The binder covers a patch of its target made of short helices, a pair of strands and the loops around them. Part of this surface is lined with small side chains that leave the backbone exposed, and part is rich in arginine. The target is an HTH marR-type domain-containing protein from Actinomycetota, and the sequence used may be just one domain of it.

Target sequence: MKPSAEQSRYIETVGRFWESVSGSRTAGRLLGWLMICEPVHQSAADLISTLDVSAGSVSTQMRVLERLDLVERVTFPGDRARYYQLQPDAWMRAMHNEQERLIAMRKVAEAGQAVLPNSRPERVLGLAETTSLLIDEWPALMERIAERAKQGRQ

The starting design is a helical minibinder of 80 residues: SGEEARELTQQSQDLVEDAEDIAWANVSEDKARKILDDFANEIRDKIDNFDVSDDVRDLARSNIAEARALFEKALAERNQ

The two are predicted to dock like this:
């Protein structure tokens, strides 16, 4: 089934957005379709046919999206076919995972401090300070955002 | 190059991991086989054109063969 003209423009918009933040337009196009597709679950064949992308690209980019906790593989009772779909609450899960990235960045700063010769240049100290502040504030920020989103959805 | 070696190795391993999913892609056997063949051919093009060692090429070829075996087994199960 082919996307409508409006759906195709949305898919390309998500593709360009994702390219700007990750370097992969194809991952963005896959993600954009998974945001709007019916049914919500799609096989590799569905993705290849709908988006006119290669089998190798689907394989590679879906693994990237899975590692980011945006996409999951699923099966259903009575249906031996295998599918992909958007993770439930994918975007809040992605924002939660940002805290893990900040923790990893702090470890980089700590390692940098261990190899400074006789001083601690602003480059390493700035990374350490910024990541520590973000790690401290991130959970409370996400909690406030989630509460505001519930209030707006009433 | 080292980057090409990692890419070829990873993509051929991905084909092995995807083989059953391709067999179960809810399409005809002919279409499922075409999908596997197209993916395998993308890898073969890299085998032919990447500047990598013979060991890396051989591993990729071995992974293609393994993926085909898994795919055919899954197709046979699909028909039961």
């Amino acid at each position: 089934m082919k996307p409508s003209a409006e759906q195709s423009r949305y898919i390309e918009t998500v593709g360009r957005f994702w390219e700007s933040v990750s370097g992969s337009r194809t991952a963005g196009r896959l993600l954009g379709w998974l945001m709007i597709c019916e049914p919500v679950h799609q096989s590799a064949a569905d993705l290849i046919s709908t988006l006119d992308v290669s089998a190798g690209s689907v394989s590679t980019q879906m693994r990237v999206l899975e590692r980011l906790d945006l996409v999951e593989r699923v099966t259903f009772p009575g249906d031996r076919a295998r599918y992909y779909q958007l993770q439930p609450d994918a975007w809040m899960r992605a924002m939660h995972n940002e805290q893990e990235r900040l923790i990893a960045m702090r470890k980089v700063a700590e390692a940098g401090q261990a190899v400074l010769p006789n001083s601690r240049p602003e480059r390493v100290l700035g990374l350490a300070e910024t990541t520590s502040l973000l790690i401290d504030e991130w959970p409370a920020l996400m909690e406030r955002i989630a509460e505001r989103a519930k209030q707006g959805r009433q | 190059s080292g980057e090409e070696a990692r890419e070829l190795t990873q993509q051929s391993q991905d084909l092995v991991e995807d083989a059953e999913d391709i067999a179960w892609a809810n399409v005809s056997e002919d279409k499922a086989r075409k999908i596997l063949d197209d993916f395998a051919n993308e890898i073969r093009d890299k085998i032919d054109n990447f500047d990598v060692s013979d060991d890396v090429r051989d591993l990729a070829r071995s992974n293609i063969a393994e993926a085909r075996a898994l795919f055919e087994k899954a197709l046979a199960e699909r028909n039961q």

All the structures here are models, and every statement about binding is a prediction drawn from the modeled interface, with nothing measured. Each round makes one or more swaps in the binder and compares the result with the baseline, the best design so far.

Round 1 tries F39→M, and predicted binding is weaker. In the baseline, F39 on the binder's second helix rests against the target's A55, G56 and S59. Such small residues leave a shallow surface that a flat ring can cover. Methionine is also hydrophobic, but its flexible chain may cover that surface less well. The variant has no reliable pose, so its contacts are unknown.

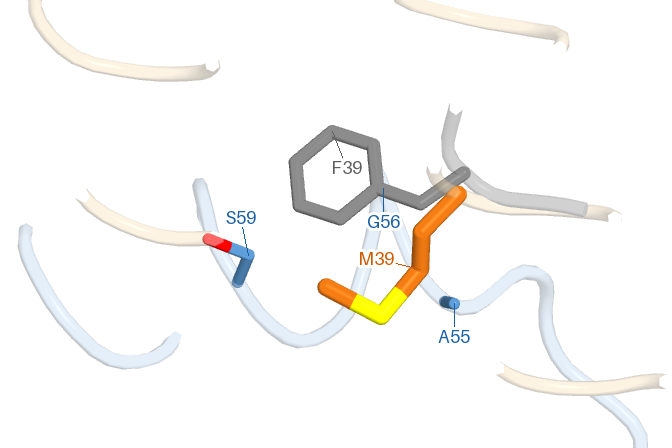
F39→M beside target A55, G56 and S59, with the old side chain in gray, the new one in orange and the target's residues in blue. Dashes in these pictures mark polar contacts in a single prediction; the text counts only contacts that most of the models share.

Round 2 combines E42→P with E77→A, and the pair ranks worse. The binder's E42, on the second helix, hydrogen bonds to target S54 and the backbone of G56, while E77, on the third helix, only grazes target R80. Proline cannot make those hydrogen bonds and tends to distort a helix. It is a plausible culprit, but with two swaps and no dependable pose, we cannot assign blame.

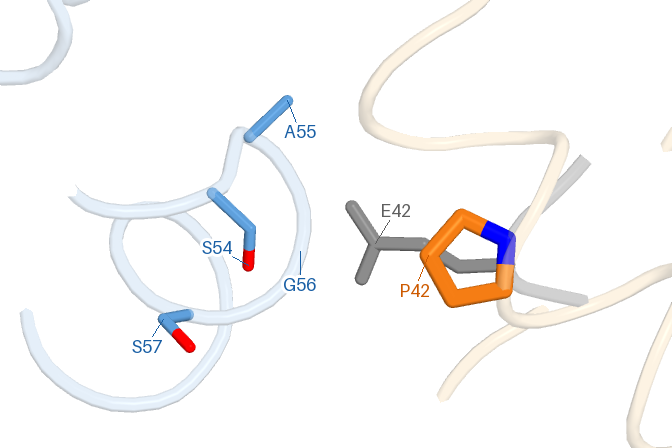
E42→P, with the variant laid onto the earlier design's pose, near target S54, A55, G56 and S57.

In round 3, D18→N is expected to hurt. From the binder's first helix, D18 hydrogen bonds to target S59 and forms salt bridges with R63 and R73. Asparagine has nearly the same shape but no charge. The variant cannot be placed with confidence, though the comparison suggests that negative charge matters here.

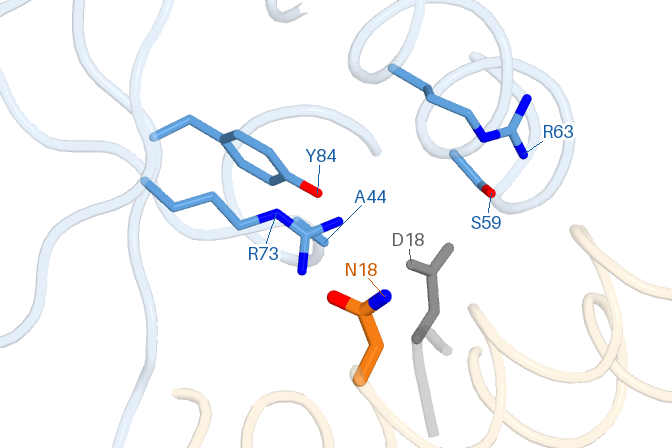
D18→N among target A44, S59, R63, R73 and Y84.

Round 4 makes A25→S and F39→E together, giving weaker predicted binding. The binder's A25 sits in a loop and hydrogen bonds to target S43 through its backbone, which serine could in principle do too. Glutamate at 39 puts a charge where a ring lay against the target, which seems the costlier change. The pose is uncertain, however, and the two effects cannot be separated.

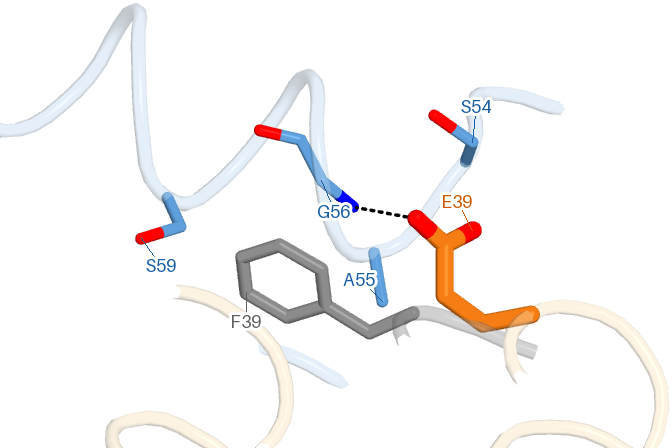
F39→E next to target S54, A55, G56 and S59.

Round 5 tests E42→K alone, and it ranks worse. Glutamate accepts hydrogen bonds at target S54 and the G56 backbone, whereas lysine's positive tip can only donate them. That mismatch is a likely explanation, although there is no trustworthy pose to confirm it.

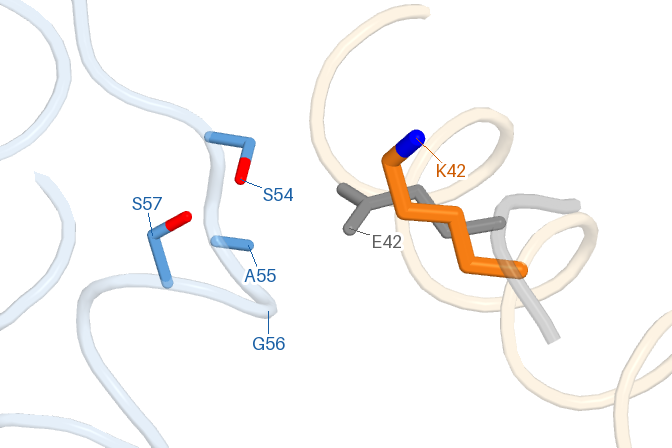
E42→K near target S54, A55, G56 and S57.

F39→I, in round 6, is expected to hurt. Isoleucine is hydrophobic, but it is shorter than phenylalanine and branches close to the backbone, so it may not spread over target A55, G56 and S59. Again the model settles on no clear pose. Hydrophobicity alone seems insufficient here, and the starting design remains the baseline.

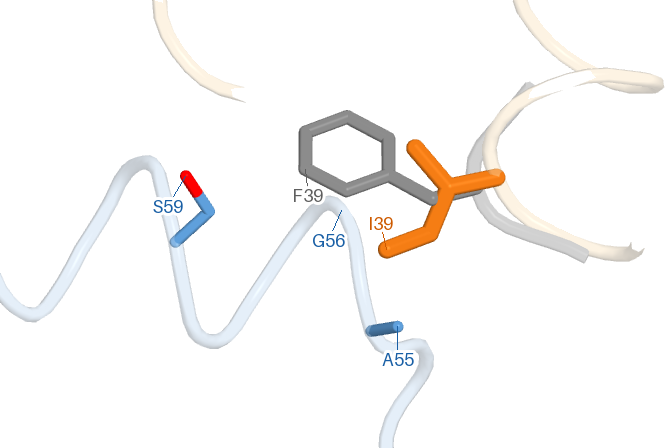
F39→I facing target A55, G56 and S59.

Round 7 brings E20→Q, and predicted binding is much stronger. E20, on the binder's first helix, formed a salt bridge with target R82, while Q20 makes no lasting contact with the target. The bridge from binder D18 to target R73 disappears as well. The contacts do not explain this gain. Perhaps removing a charge eases repulsion along a very acidic helix, but that is a guess. Q20 joins the baseline.

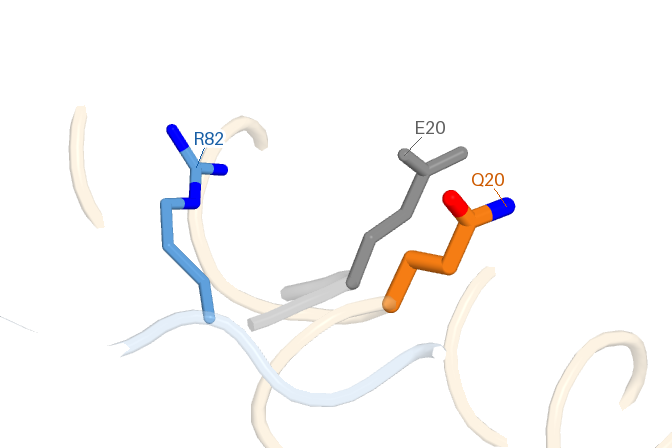
E20→Q with target R82.

With D14→Y in round 8, the design ranks far better. D14, also on the first helix, lay against target R63 and formed a salt bridge with it. Tyrosine gives up the bridge but packs against both T60 and R63. Arginine offers a hydrocarbon stem and a flat end group as well as a charge, and a ring can lie against either. The broader packing probably outweighs the lost bridge, especially as binder E17 and D18 still pair with R63. Y14 is carried forward.

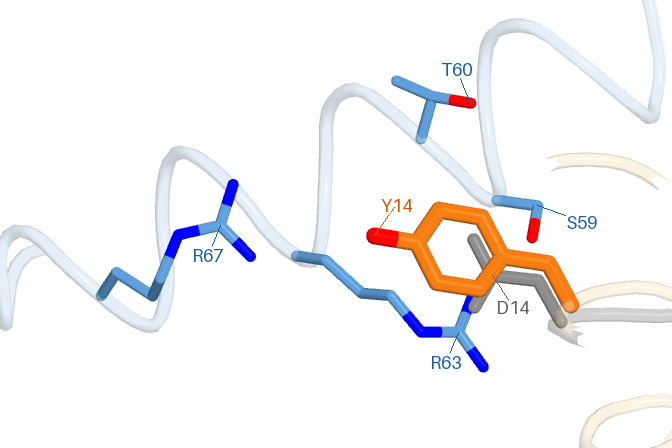
D14→Y among target S59, T60, R63 and R67.

Round 9 tries F39→H, and predicted binding is weaker. Histidine still touches target A55 and G56, but loses the contact that phenylalanine made with S59. Its ring is smaller and more polar. Together with the earlier swaps at 39, this suggests that the site favors a ring that is both broad and nonpolar.

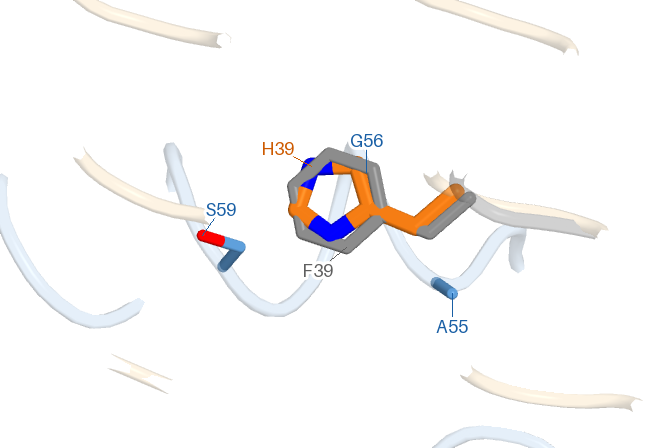
F39→H against target A55, G56 and S59.

In round 10, E17→F is expected to hurt a great deal. E17, on the binder's first helix, forms a salt bridge with target R63, and phenylalanine hardly reaches that arginine. Compare position 14, one helical turn away, where a ring traded a bridge for packing. Here the bridge goes and almost nothing replaces it, which likely accounts for the drop.

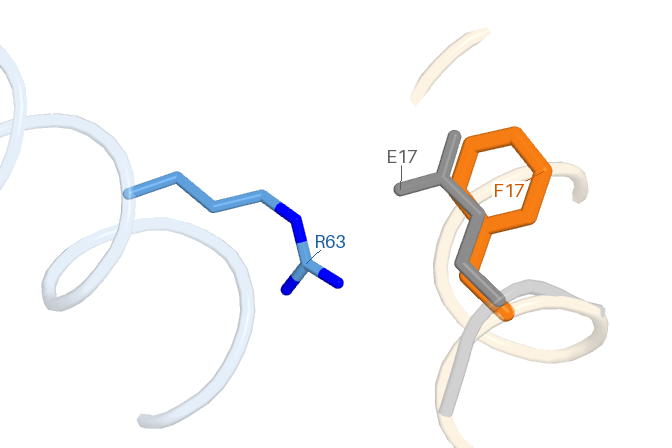
E17→F with target R63.

Round 11 makes D21→Y, which ranks about the same. D21, on the first helix, both packs against target R82 and forms a salt bridge with it. Tyrosine keeps the packing, and binder D18 picks up a bridge to R82. That handover may be why losing the charge costs so little. The baseline keeps D21.

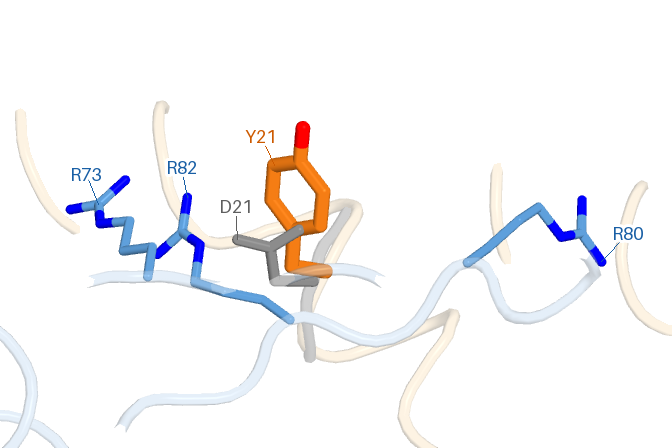
D21→Y near target R73, R80 and R82.

Y14→F, in round 12, leaves predicted binding essentially unchanged. Phenylalanine lies against target T60 and R63 just as tyrosine does. The two differ only by a hydroxyl, so the ring appears to be the useful part. Y14 stays.

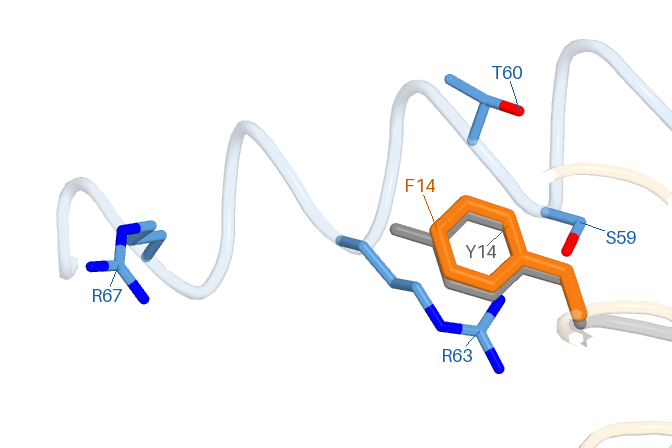
Y14→F among target S59, T60, R63 and R67.

Round 13 pairs E17→Q with E42→M, and the design ranks far worse. Binder Q17 keeps a hydrogen bond to target R63 but cannot form a salt bridge. M42 rests on target G56 without glutamate's hydrogen bonds to S54 and the backbone. Either loss could matter, and this round cannot divide the cost. The result does agree with the single swaps at 17 and 42, where removing the glutamate was also unfavorable.

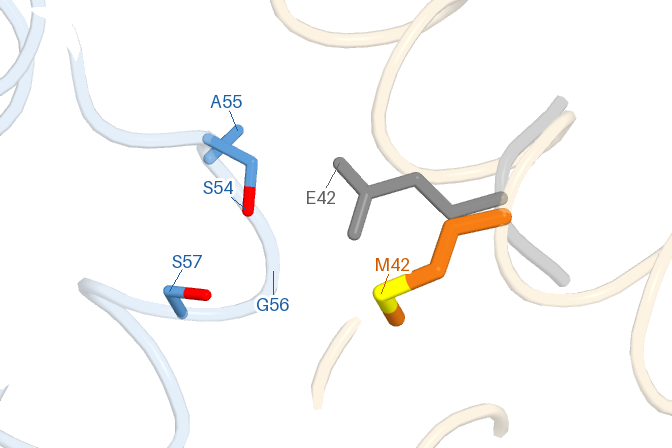
E42→M beside target S54, A55, G56 and S57.

In round 14 the swaps are A25→E and L36→F, and together they are expected to help. In the current baseline, the binder's loop residue A25 only brushes target A81. E25 hydrogen bonds to target S43 and the backbone of A44 and A45, and also packs against A45. Backbone NH groups near the start of a helix often lack partners, and a carboxylate suits them well. Position 36, on the second helix, has no persistent target contact as either leucine or phenylalanine. The contacts point toward E25, but neither swap is tested alone, so the credit belongs to the pair. Both enter the baseline.

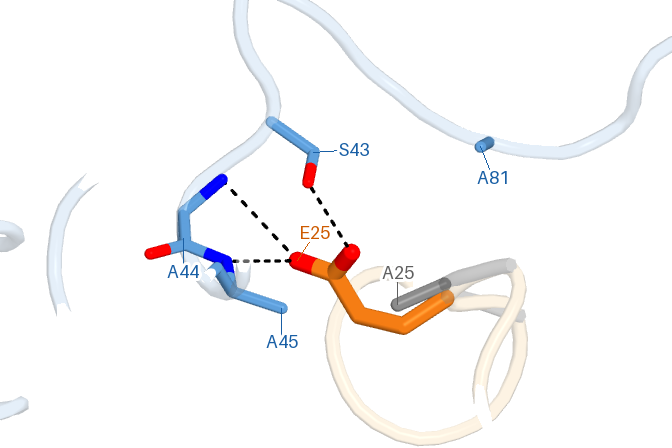
A25→E with target S43, A44, A45 and A81.

Round 15 follows with E25→K, and predicted binding is much weaker. Lysine only leans on target A44, and the hydrogen bonds to S43 and the A44 and A45 backbone are gone. Binder N26 also loses its bonds to target D79 and Y83, and binder E42 loses one to the backbone of target A55. A positive tip is a poor partner for backbone NH groups, and the disturbance seems to spread beyond the swapped residue.

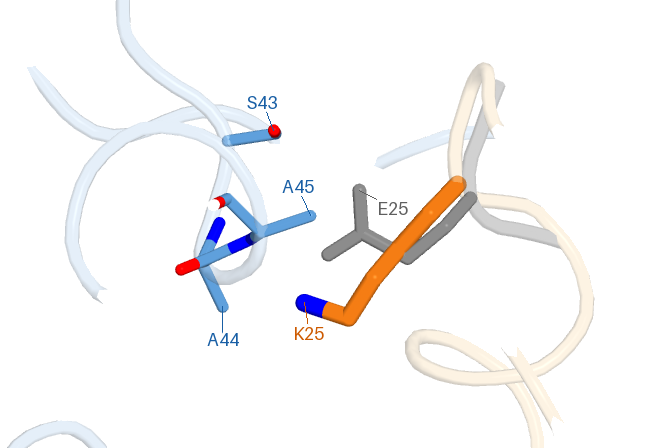
E25→K near target S43, A44 and A45.

I35→E, in round 16, ranks far worse. From the binder's second helix, I35 packs against target A45 and I48, a small hydrophobic patch. Glutamate keeps only the I48 contact. In the binder's loop, E25 loses its bond to target S43, and N26 lets go of D79 and Y83. A charge is probably costly against this nonpolar surface, and the isoleucine may also help hold the loop in position.

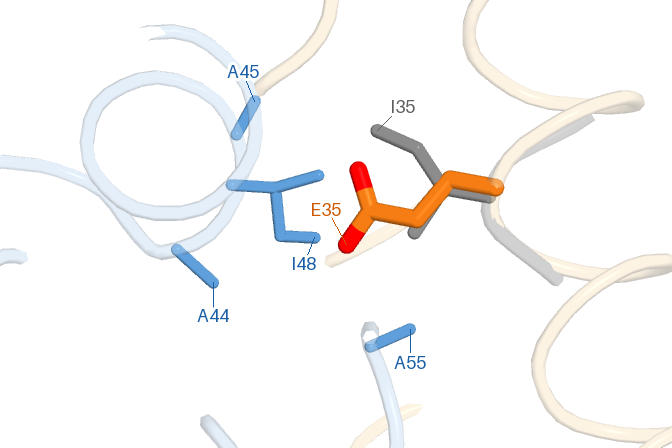
I35→E facing target A44, A45, I48 and A55.

Round 17 tests N26→I, which is expected to hurt badly. The amide of N26, in the binder's loop, hydrogen bonds to target D79 and Y83. Isoleucine has no polar group to offer and makes no stable contact. Meanwhile binder E25 gives up its bonds to target S43, A44 and A45, turning instead to pack against A81 and R82 and form a salt bridge with R82. The new bridge evidently does not compensate. Positions 25 and 26 seem to support each other, since replacing either costs the other its hydrogen bonds.

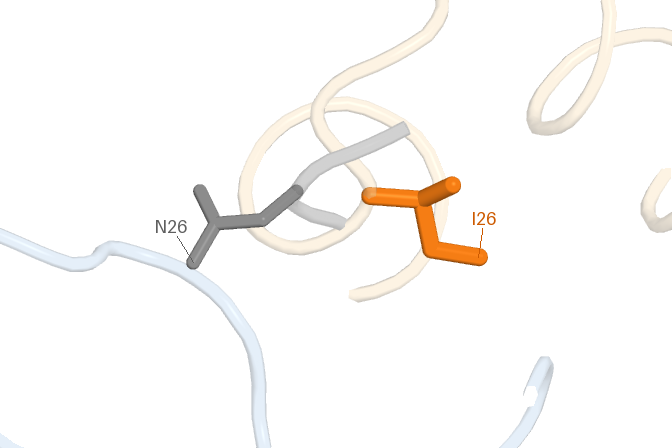
N26→I, with the old binder laid onto the new pose and no target residue close enough to be drawn.

With D21→S in round 18, predicted binding holds about level. Serine still touches target R82, and binder D18 again takes over the salt bridge. A small side chain and a large one have now given the same result, which suggests that position 21 is tolerant when another acid can reach R82. The baseline is unchanged.

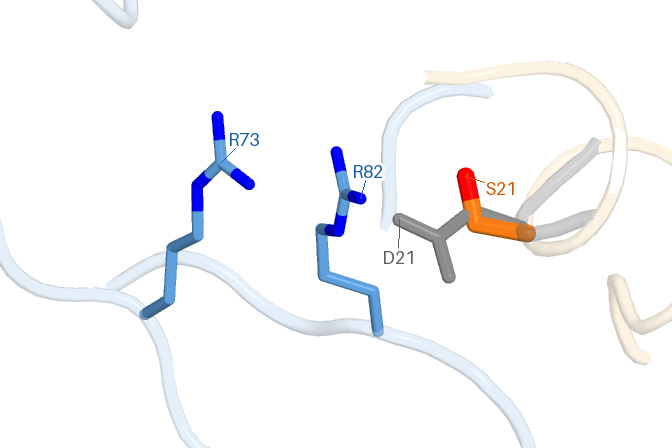
D21→S near target R73 and R82.

Round 19 makes Q13→K, and it ranks about the same. Position 13 is on the binder's first helix, but neither side chain keeps up a contact with the target. The added positive charge probably has little to interact with across the interface, and the swap is not kept.

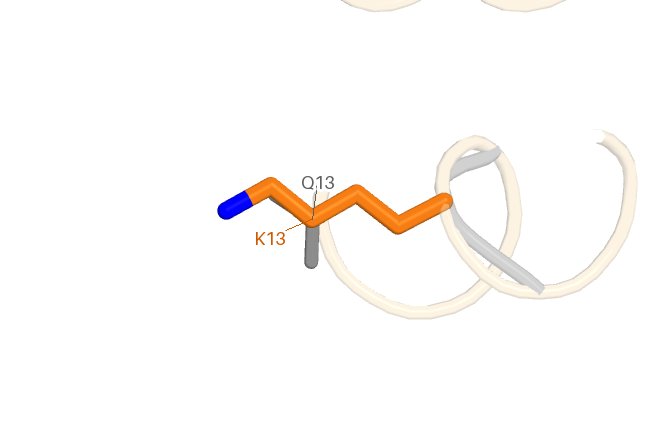
Q13→K, with no target residue close enough to be drawn.

The best design overall is the one from round 14, carrying D14→Y, E20→Q, A25→E and L36→F. It ranks far better than the start, and its interface is predicted with confidence.

Final sequence: SGEEARELTQQSQYLVEDAQDIAWENVSEDKARKIFDDFANEIRDKIDNFDVSDDVRDLARSNIAEARALFEKALAERNQ

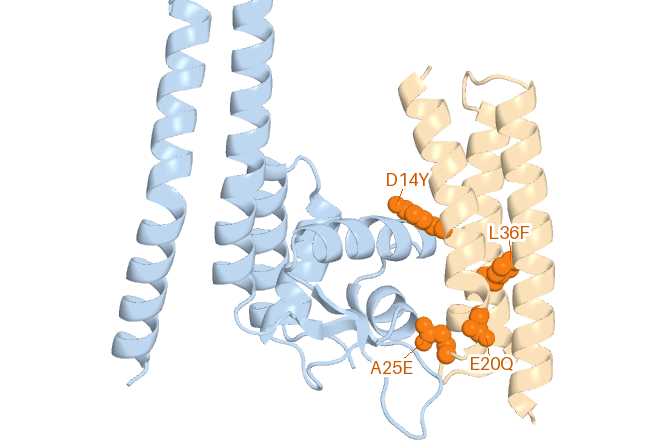
The whole final complex, with the target in pale blue, the binder in pale orange and the side chains that differ from the start as orange spheres.

On the binder's first helix, the predictions favor an aromatic ring at 14, either tyrosine or phenylalanine, against target T60 and R63. They favor acids at 17 and 18, both paired with R63, with D18 also bonding to target S59. Binder position 20 ranks much better as glutamine than as glutamate, while 13 and 21 tolerate the swaps tried. Binder Q11 contacts target T60, and binder W24 and E77 contact target R80, but none of these is tested alone.

In the binder's loop, the predictions favor glutamate at 25 for target S43 and the A44 and A45 backbone, with asparagine at 26 for target D79 and Y83. On the second helix they favor a hydrophobic side chain at 35 against target A45 and I48, phenylalanine at 39 over target A55, G56 and S59, and glutamate at 42 for target S54 and the neighboring backbone.

The changes to avoid, by these predictions, are lysine at binder positions 25 or 42, removal of the acid at 17 or 18, a nonpolar side chain at 26, a charge at 35, and a smaller or more flexible substitute for the ring at 39. An arginine-rich surface does not reward every added acid: the models favor charges placed where they meet a well-positioned partner, with nonpolar packing between them.